Scientist: The target is an antibiotic biosynthesis monooxygenase from Bacillales: MMNILAQIQAKPGLGSALETHLRQVVTPSRAESGCVFYTLHRVEGNPDAFVFYEQWADKAALDTHIASPHYQTYRQEAEPLLASRDVQFLEEIKEVD

The starting design is an 85-residue minibinder: SLAAERLQPFLKKMRNGIPVIKFRVAIFAMVAYKETGSAKEGLKSIFKYLKENGVKTISEENLEHLKYVLNLFKNNEDEAYKIVV

In silico complex, binder last:
């Protein structure tokens, strides 16, 4: 399982424009057979900040997503609107008290 | 061989001499690395593929980034994924 947290910050005041492109990538990504979940969030108190939280079945599924037309289109259209992008790969802690 | 459909937007821009942004170069490098298993063979496969598809030139900046991402997949795959994701 590949667990991904992507933190995406628009340039000041461009949050609404960025969100338009972020929203468009969600449905096609969820339709991929290797997608376990794909969720988009606004950051409370920061209208220019967003988070993707996503899970892919394995690295091959993630590779297919990265190479897809919908992912490439999203990245190209979002690029001029970004102040920053930070991606973390997460490991679930399954054993809890 | 590289997946032609996934790379067609990249090839179209390169054939027309239009600058290609870094993330598309990085994705191209990833596909080449994953198909060949090495940075060296990935680079050879990319140049062969470009030549076969009529691409005559690649900018110095794009070539440097392509080599950078191929070597990053070889040396630190986790960091390479941070570039393409």

How does it sit?

Colleague: Structures and outcomes here are all computed, with nothing measured in a lab. Binder helix 2 lays F23, I27 and M30 across a helical patch including target I66 and Q72. Binder K34 and E77 form salt bridges with target D63 and K59, respectively. From binder helix 5, Y81 reaches target L62 and F89, while the terminal V85 nestles between the target's helices and strands.

Scientist: Does the variant with binder edits R24E and V84L improve binding?

Colleague: Yes, a predicted improvement, so it becomes the incumbent, the base for further edits. In helix 2, R24 hydrogen-bonds to target Q72 and Q76, whereas E24 only grazes Q76. In helix 5, L84 keeps valine's contact with target I66 and backbone hydrogen bonds to target Y71 and R75. This comparison cannot separate the edits.

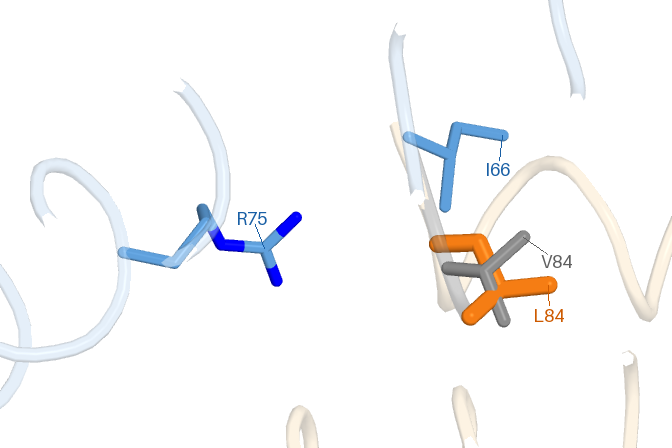
V84L beside target I66 and R75, with the old side chain gray, the new one orange and target residues blue. Only one of the repeated predictions is pictured each time, with dashes for its possible hydrogen bonds; the text follows the consensus of the predictions, so the two can differ.

Scientist: Is Y81M a stronger binder, a weaker one, or no change?

Colleague: Weaker, by prediction. Tyrosine touches target K59, L62, D63, I66 and F89 and hydrogen-bonds to D63. Methionine retains only L62 and F89, and binder E77 loses its salt bridge. A flexible thioether apparently cannot replace the broad ring and its hydroxyl.

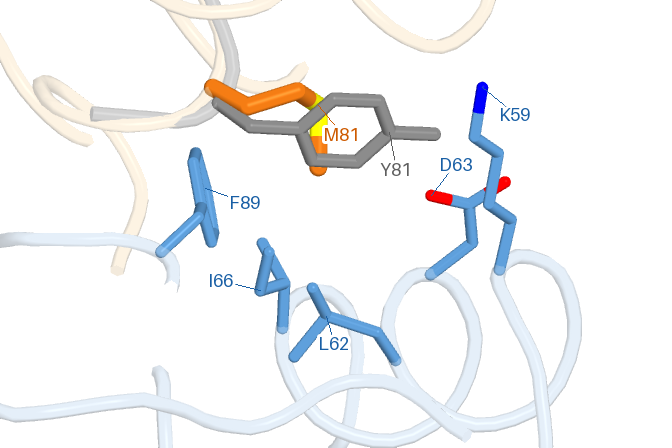
Y81M with target K59, L62, D63, I66 and F89.

Scientist: Which way do E77D and K82A together shift affinity?

Colleague: Neither way; predicted affinity is about level, and the incumbent stays. Both sit in helix 5. The shorter D77 still pairs with target K59, while A82 gives up packing against target V87 and F89, which looks dispensable here.

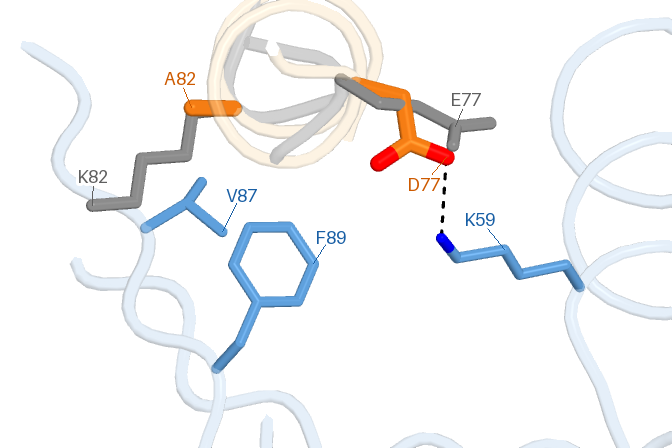
E77D and K82A with target K59, V87 and F89.

Scientist: Is V85W a gain-of-affinity edit?

Colleague: No, it reduces predicted affinity. Tryptophan keeps valine's packing against target I4, L62, I66 and V87 and adds E54, W56 and H65. However, its backbone hydrogen bond to target R85 disappears, as does binder I83's to target R75. The bulk may displace the binder's tail.

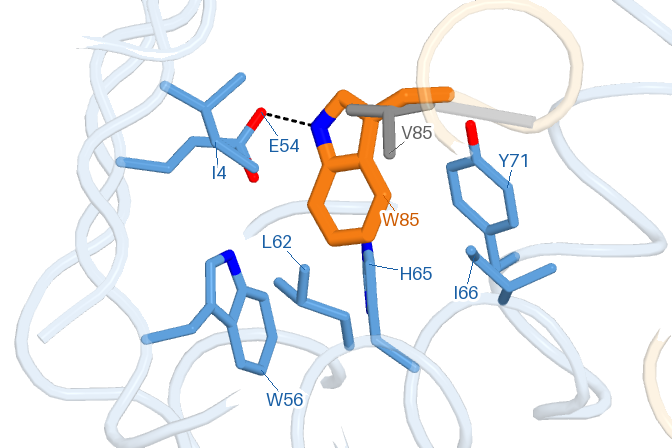
V85W with target I4, E54, W56, L62, H65, I66 and Y71.

Scientist: Does D78R improve binding?

Colleague: Yes, it is predicted to, and it joins the incumbent. In helix 5, aspartate scarcely reaches target F89, whereas arginine rests against it. A long side chain with a flat, positive tip plausibly suits that aromatic ring better than a short acid.

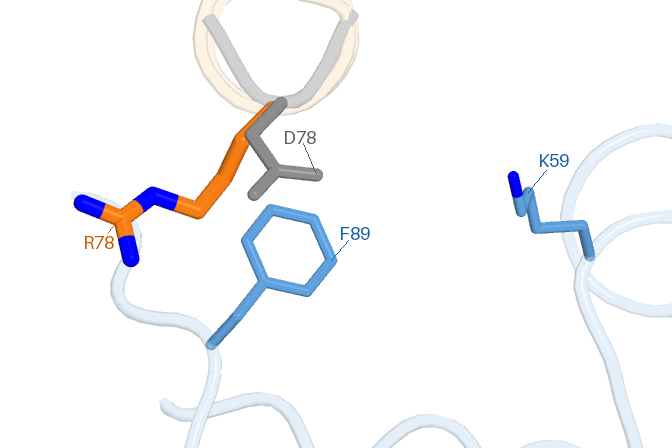
D78R with target K59 and F89.

Scientist: Where does I21L with M30V fall: stronger, weaker or unchanged?

Colleague: Far weaker in the prediction. In a binder loop, L21 keeps target Q76 but loses E79. Methionine at 30 lies against target D63 and I66, while the shorter valine finds no stable partner. Lost reach is plausible, but either edit could be responsible.

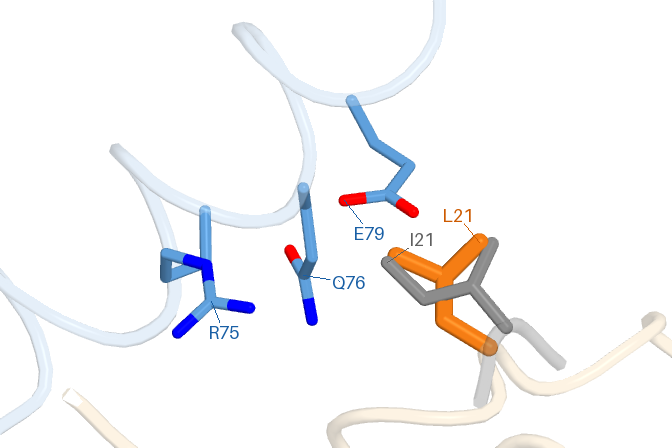
I21L with target R75, Q76 and E79.

Scientist: In which direction does K82R move affinity?

Colleague: Neither; expected affinity is about the same, so lysine stays. Arginine keeps target F89 and loses V87, again suggesting that this V87 contact matters little.

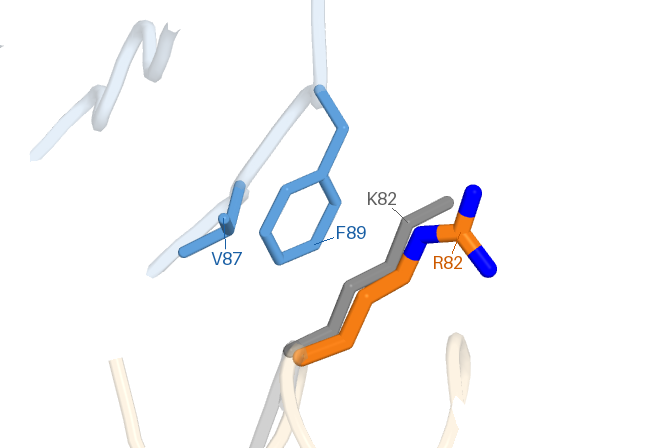
K82R with target V87 and F89.

Scientist: Does L84G gain affinity?

Colleague: No, modelled affinity drops sharply. Glycine preserves the backbone hydrogen bonds to target Y71 and R75 but has no side chain to cover target I66. Its flexibility may also loosen the end of helix 5.

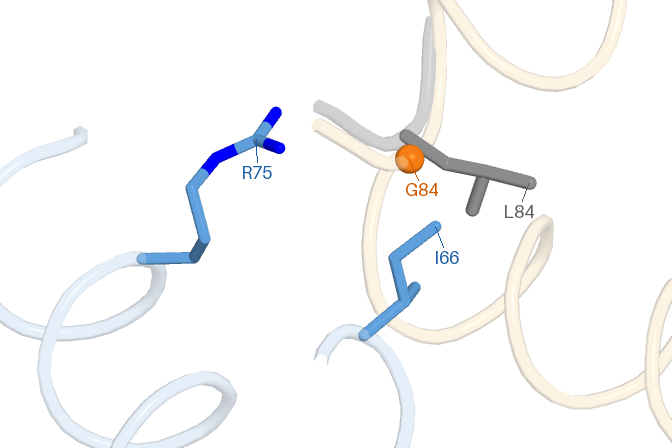
L84G with target I66 and R75.

Scientist: Is the variant with K34M and I83V an improvement?

Colleague: No, a large predicted regression. In helix 2, M34 still touches target D63 but cannot form lysine's salt bridge. In helix 5, V83 loses isoleucine's backbone hydrogen bond to target R75. Either loss could matter.

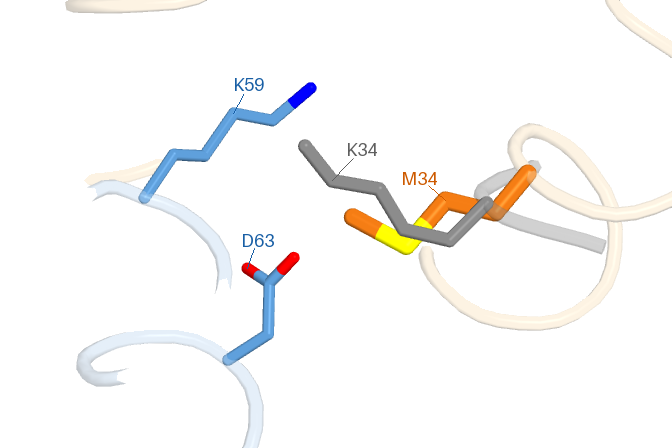
K34M with target K59 and D63.

Scientist: How would you sort L84V: stronger, weaker or no change?

Colleague: Weaker, as computed. Valine still meets target I66, but its backbone hydrogen bond to target Y71 is absent here, and binder F23 loses I66. Leucine's greater reach and preference for helices may seat this region better. This reversal suggests V84L helps in its pairing with R24E.

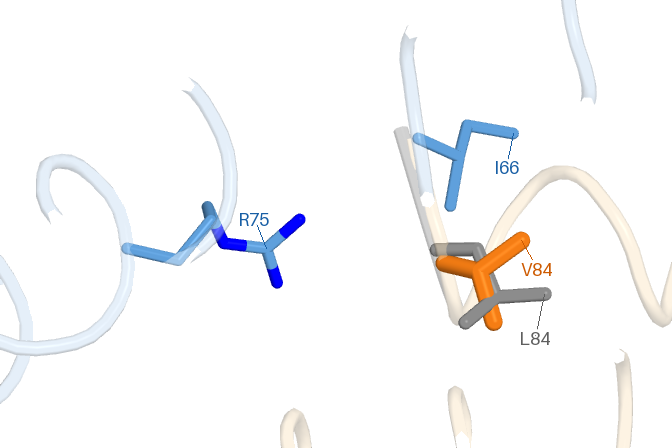
L84V with target I66 and R75.

Scientist: Which way does E77R shift affinity?

Colleague: Steeply downward, the prediction says. Glutamate's salt bridge with target K59 gives way to two neighboring positive charges, probably turning attraction into repulsion.

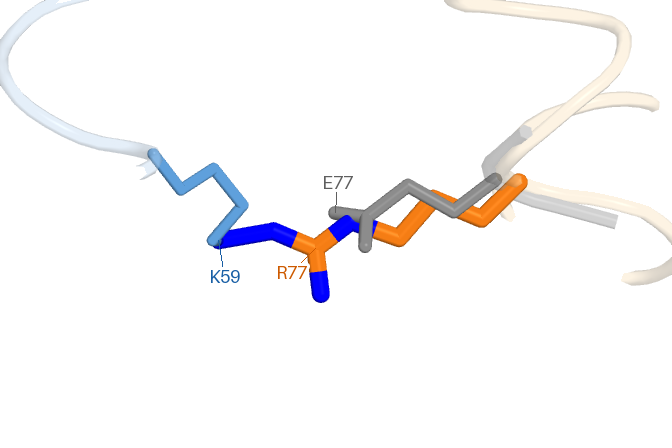
E77R with target K59.

Scientist: Is I27F a gain-of-affinity edit?

Colleague: Yes, predicted affinity rises greatly, making this the incumbent. Before the edit, I27 only skims target I66, A67 and Q72; phenylalanine presses against all three, and binder R6 gains contact with target P69. The larger ring seems to fill available space.

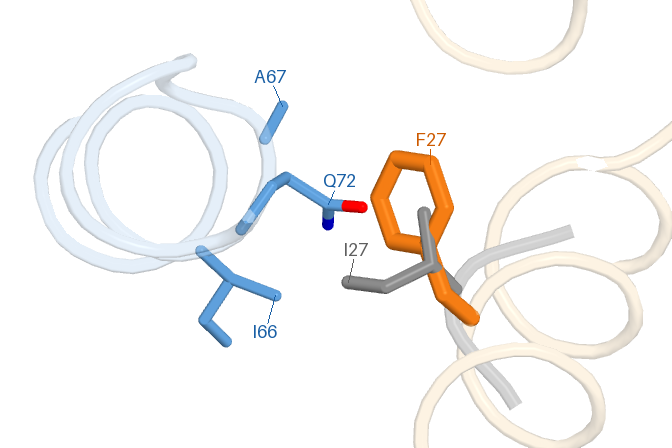
I27F with target I66, A67 and Q72.

Scientist: Does L84T improve binding?

Colleague: No, predicted binding is much worse. Threonine loses leucine's contact with target I66, and binder V85 loses target V87. A short, polar side chain appears poorly matched to this hydrophobic spot.

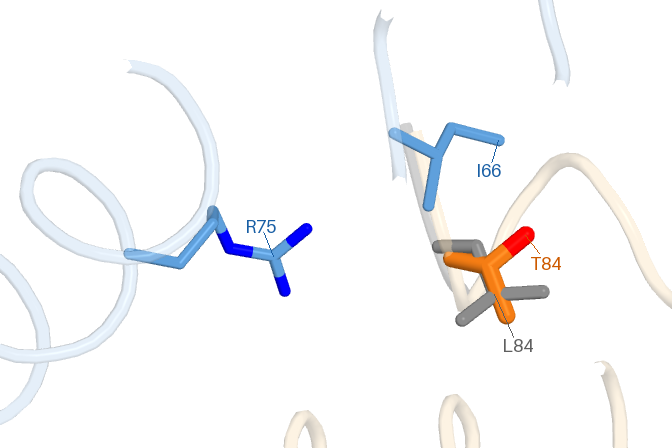
L84T with target I66 and R75.

Scientist: Stronger, weaker or unchanged for R78K with I83F?

Colleague: Essentially unchanged in the prediction, so neither is kept. Lysine lies against target F89 as arginine does, and F83 retains the backbone hydrogen bond to target R75. Both seem to preserve their roles, though opposing effects could cancel.

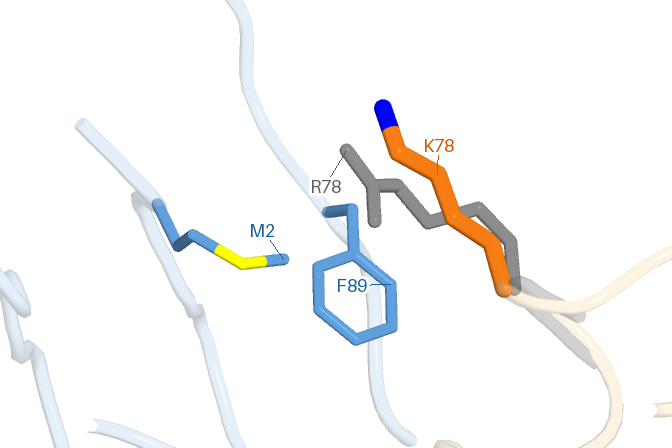
R78K with target M2 and F89.

Scientist: Where does F10I send affinity?

Colleague: It is expected to stay about level, and the incumbent stands. In helix 1, phenylalanine has no lasting target contact and isoleucine merely brushes target Q72, so the position appears peripheral.

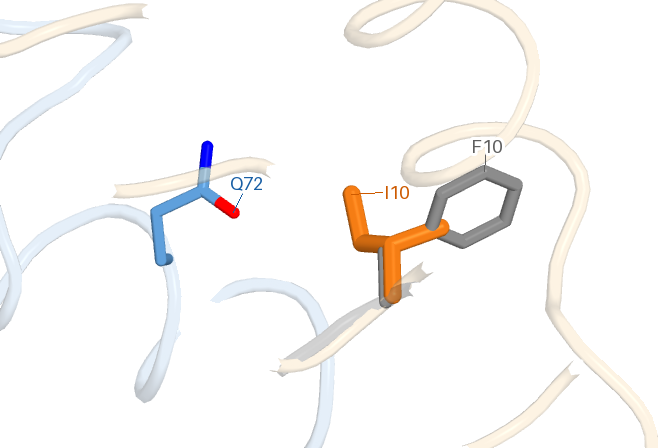
F10I with target Q72.

Scientist: Does V85Y gain affinity?

Colleague: No, computed affinity falls. Tyrosine adds hydrogen bonds to target E54 and H65 but loses target V87, while binder F23 loses target I66. As with tryptophan, a large ring may disturb the surrounding fit despite its new contacts.

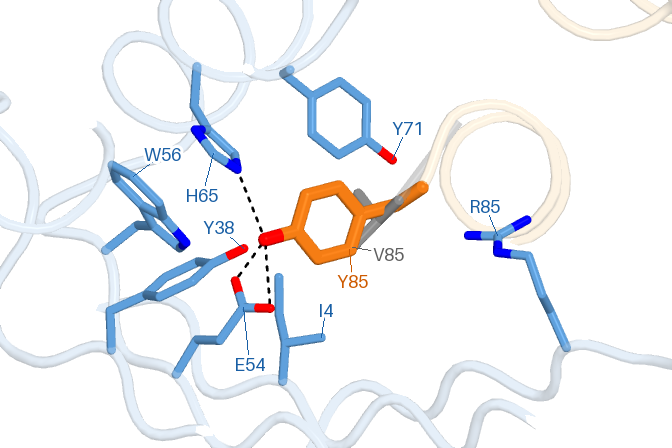
V85Y with target I4, Y38, E54, W56, H65, Y71 and R85.

Scientist: Which design is best overall?

Colleague: The incumbent carrying R24E, I27F, D78R and V84L, predicted to bind far better than the start through a confidently modelled interface: SLAAERLQPFLKKMRNGIPVIKFEVAFFAMVAYKETGSAKEGLKSIFKYLKENGVKTISEENLEHLKYVLNLFKNNEREAYKILV

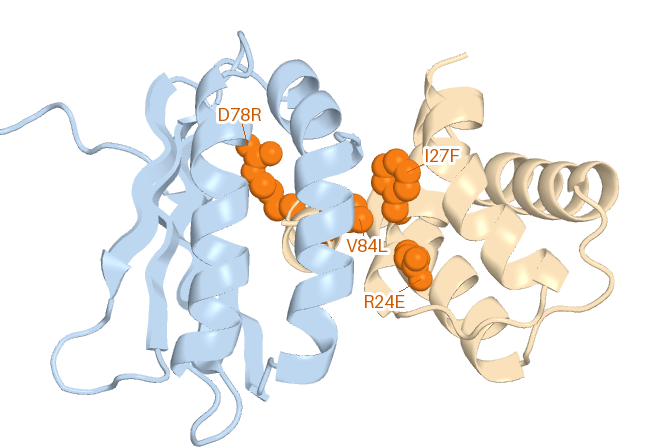
The whole final complex, with the target pale blue, the binder pale orange and side chains differing from the start as orange spheres.

Scientist: What does this target want from a binder?

Colleague: The predictions favor hydrophobic cover around target I66, supplied by binder phenylalanine at 27, tyrosine at 81 and leucine at 84, with a compact valine at 85. Nearby, they favor an acid at binder 77 facing target K59 and a long, positive side chain at 78 against target F89. Binder I21, M30, K34 and I83 are sensible to retain, although that evidence comes from paired edits, while positions 10 and 82 appear tolerant.

They disfavor arginine at binder 77, methionine at 81, shorter or polar residues at 84, and bulky rings at 85. Extra size seems useful where a side chain falls short of the target, and costly at the tail, where valine already fits.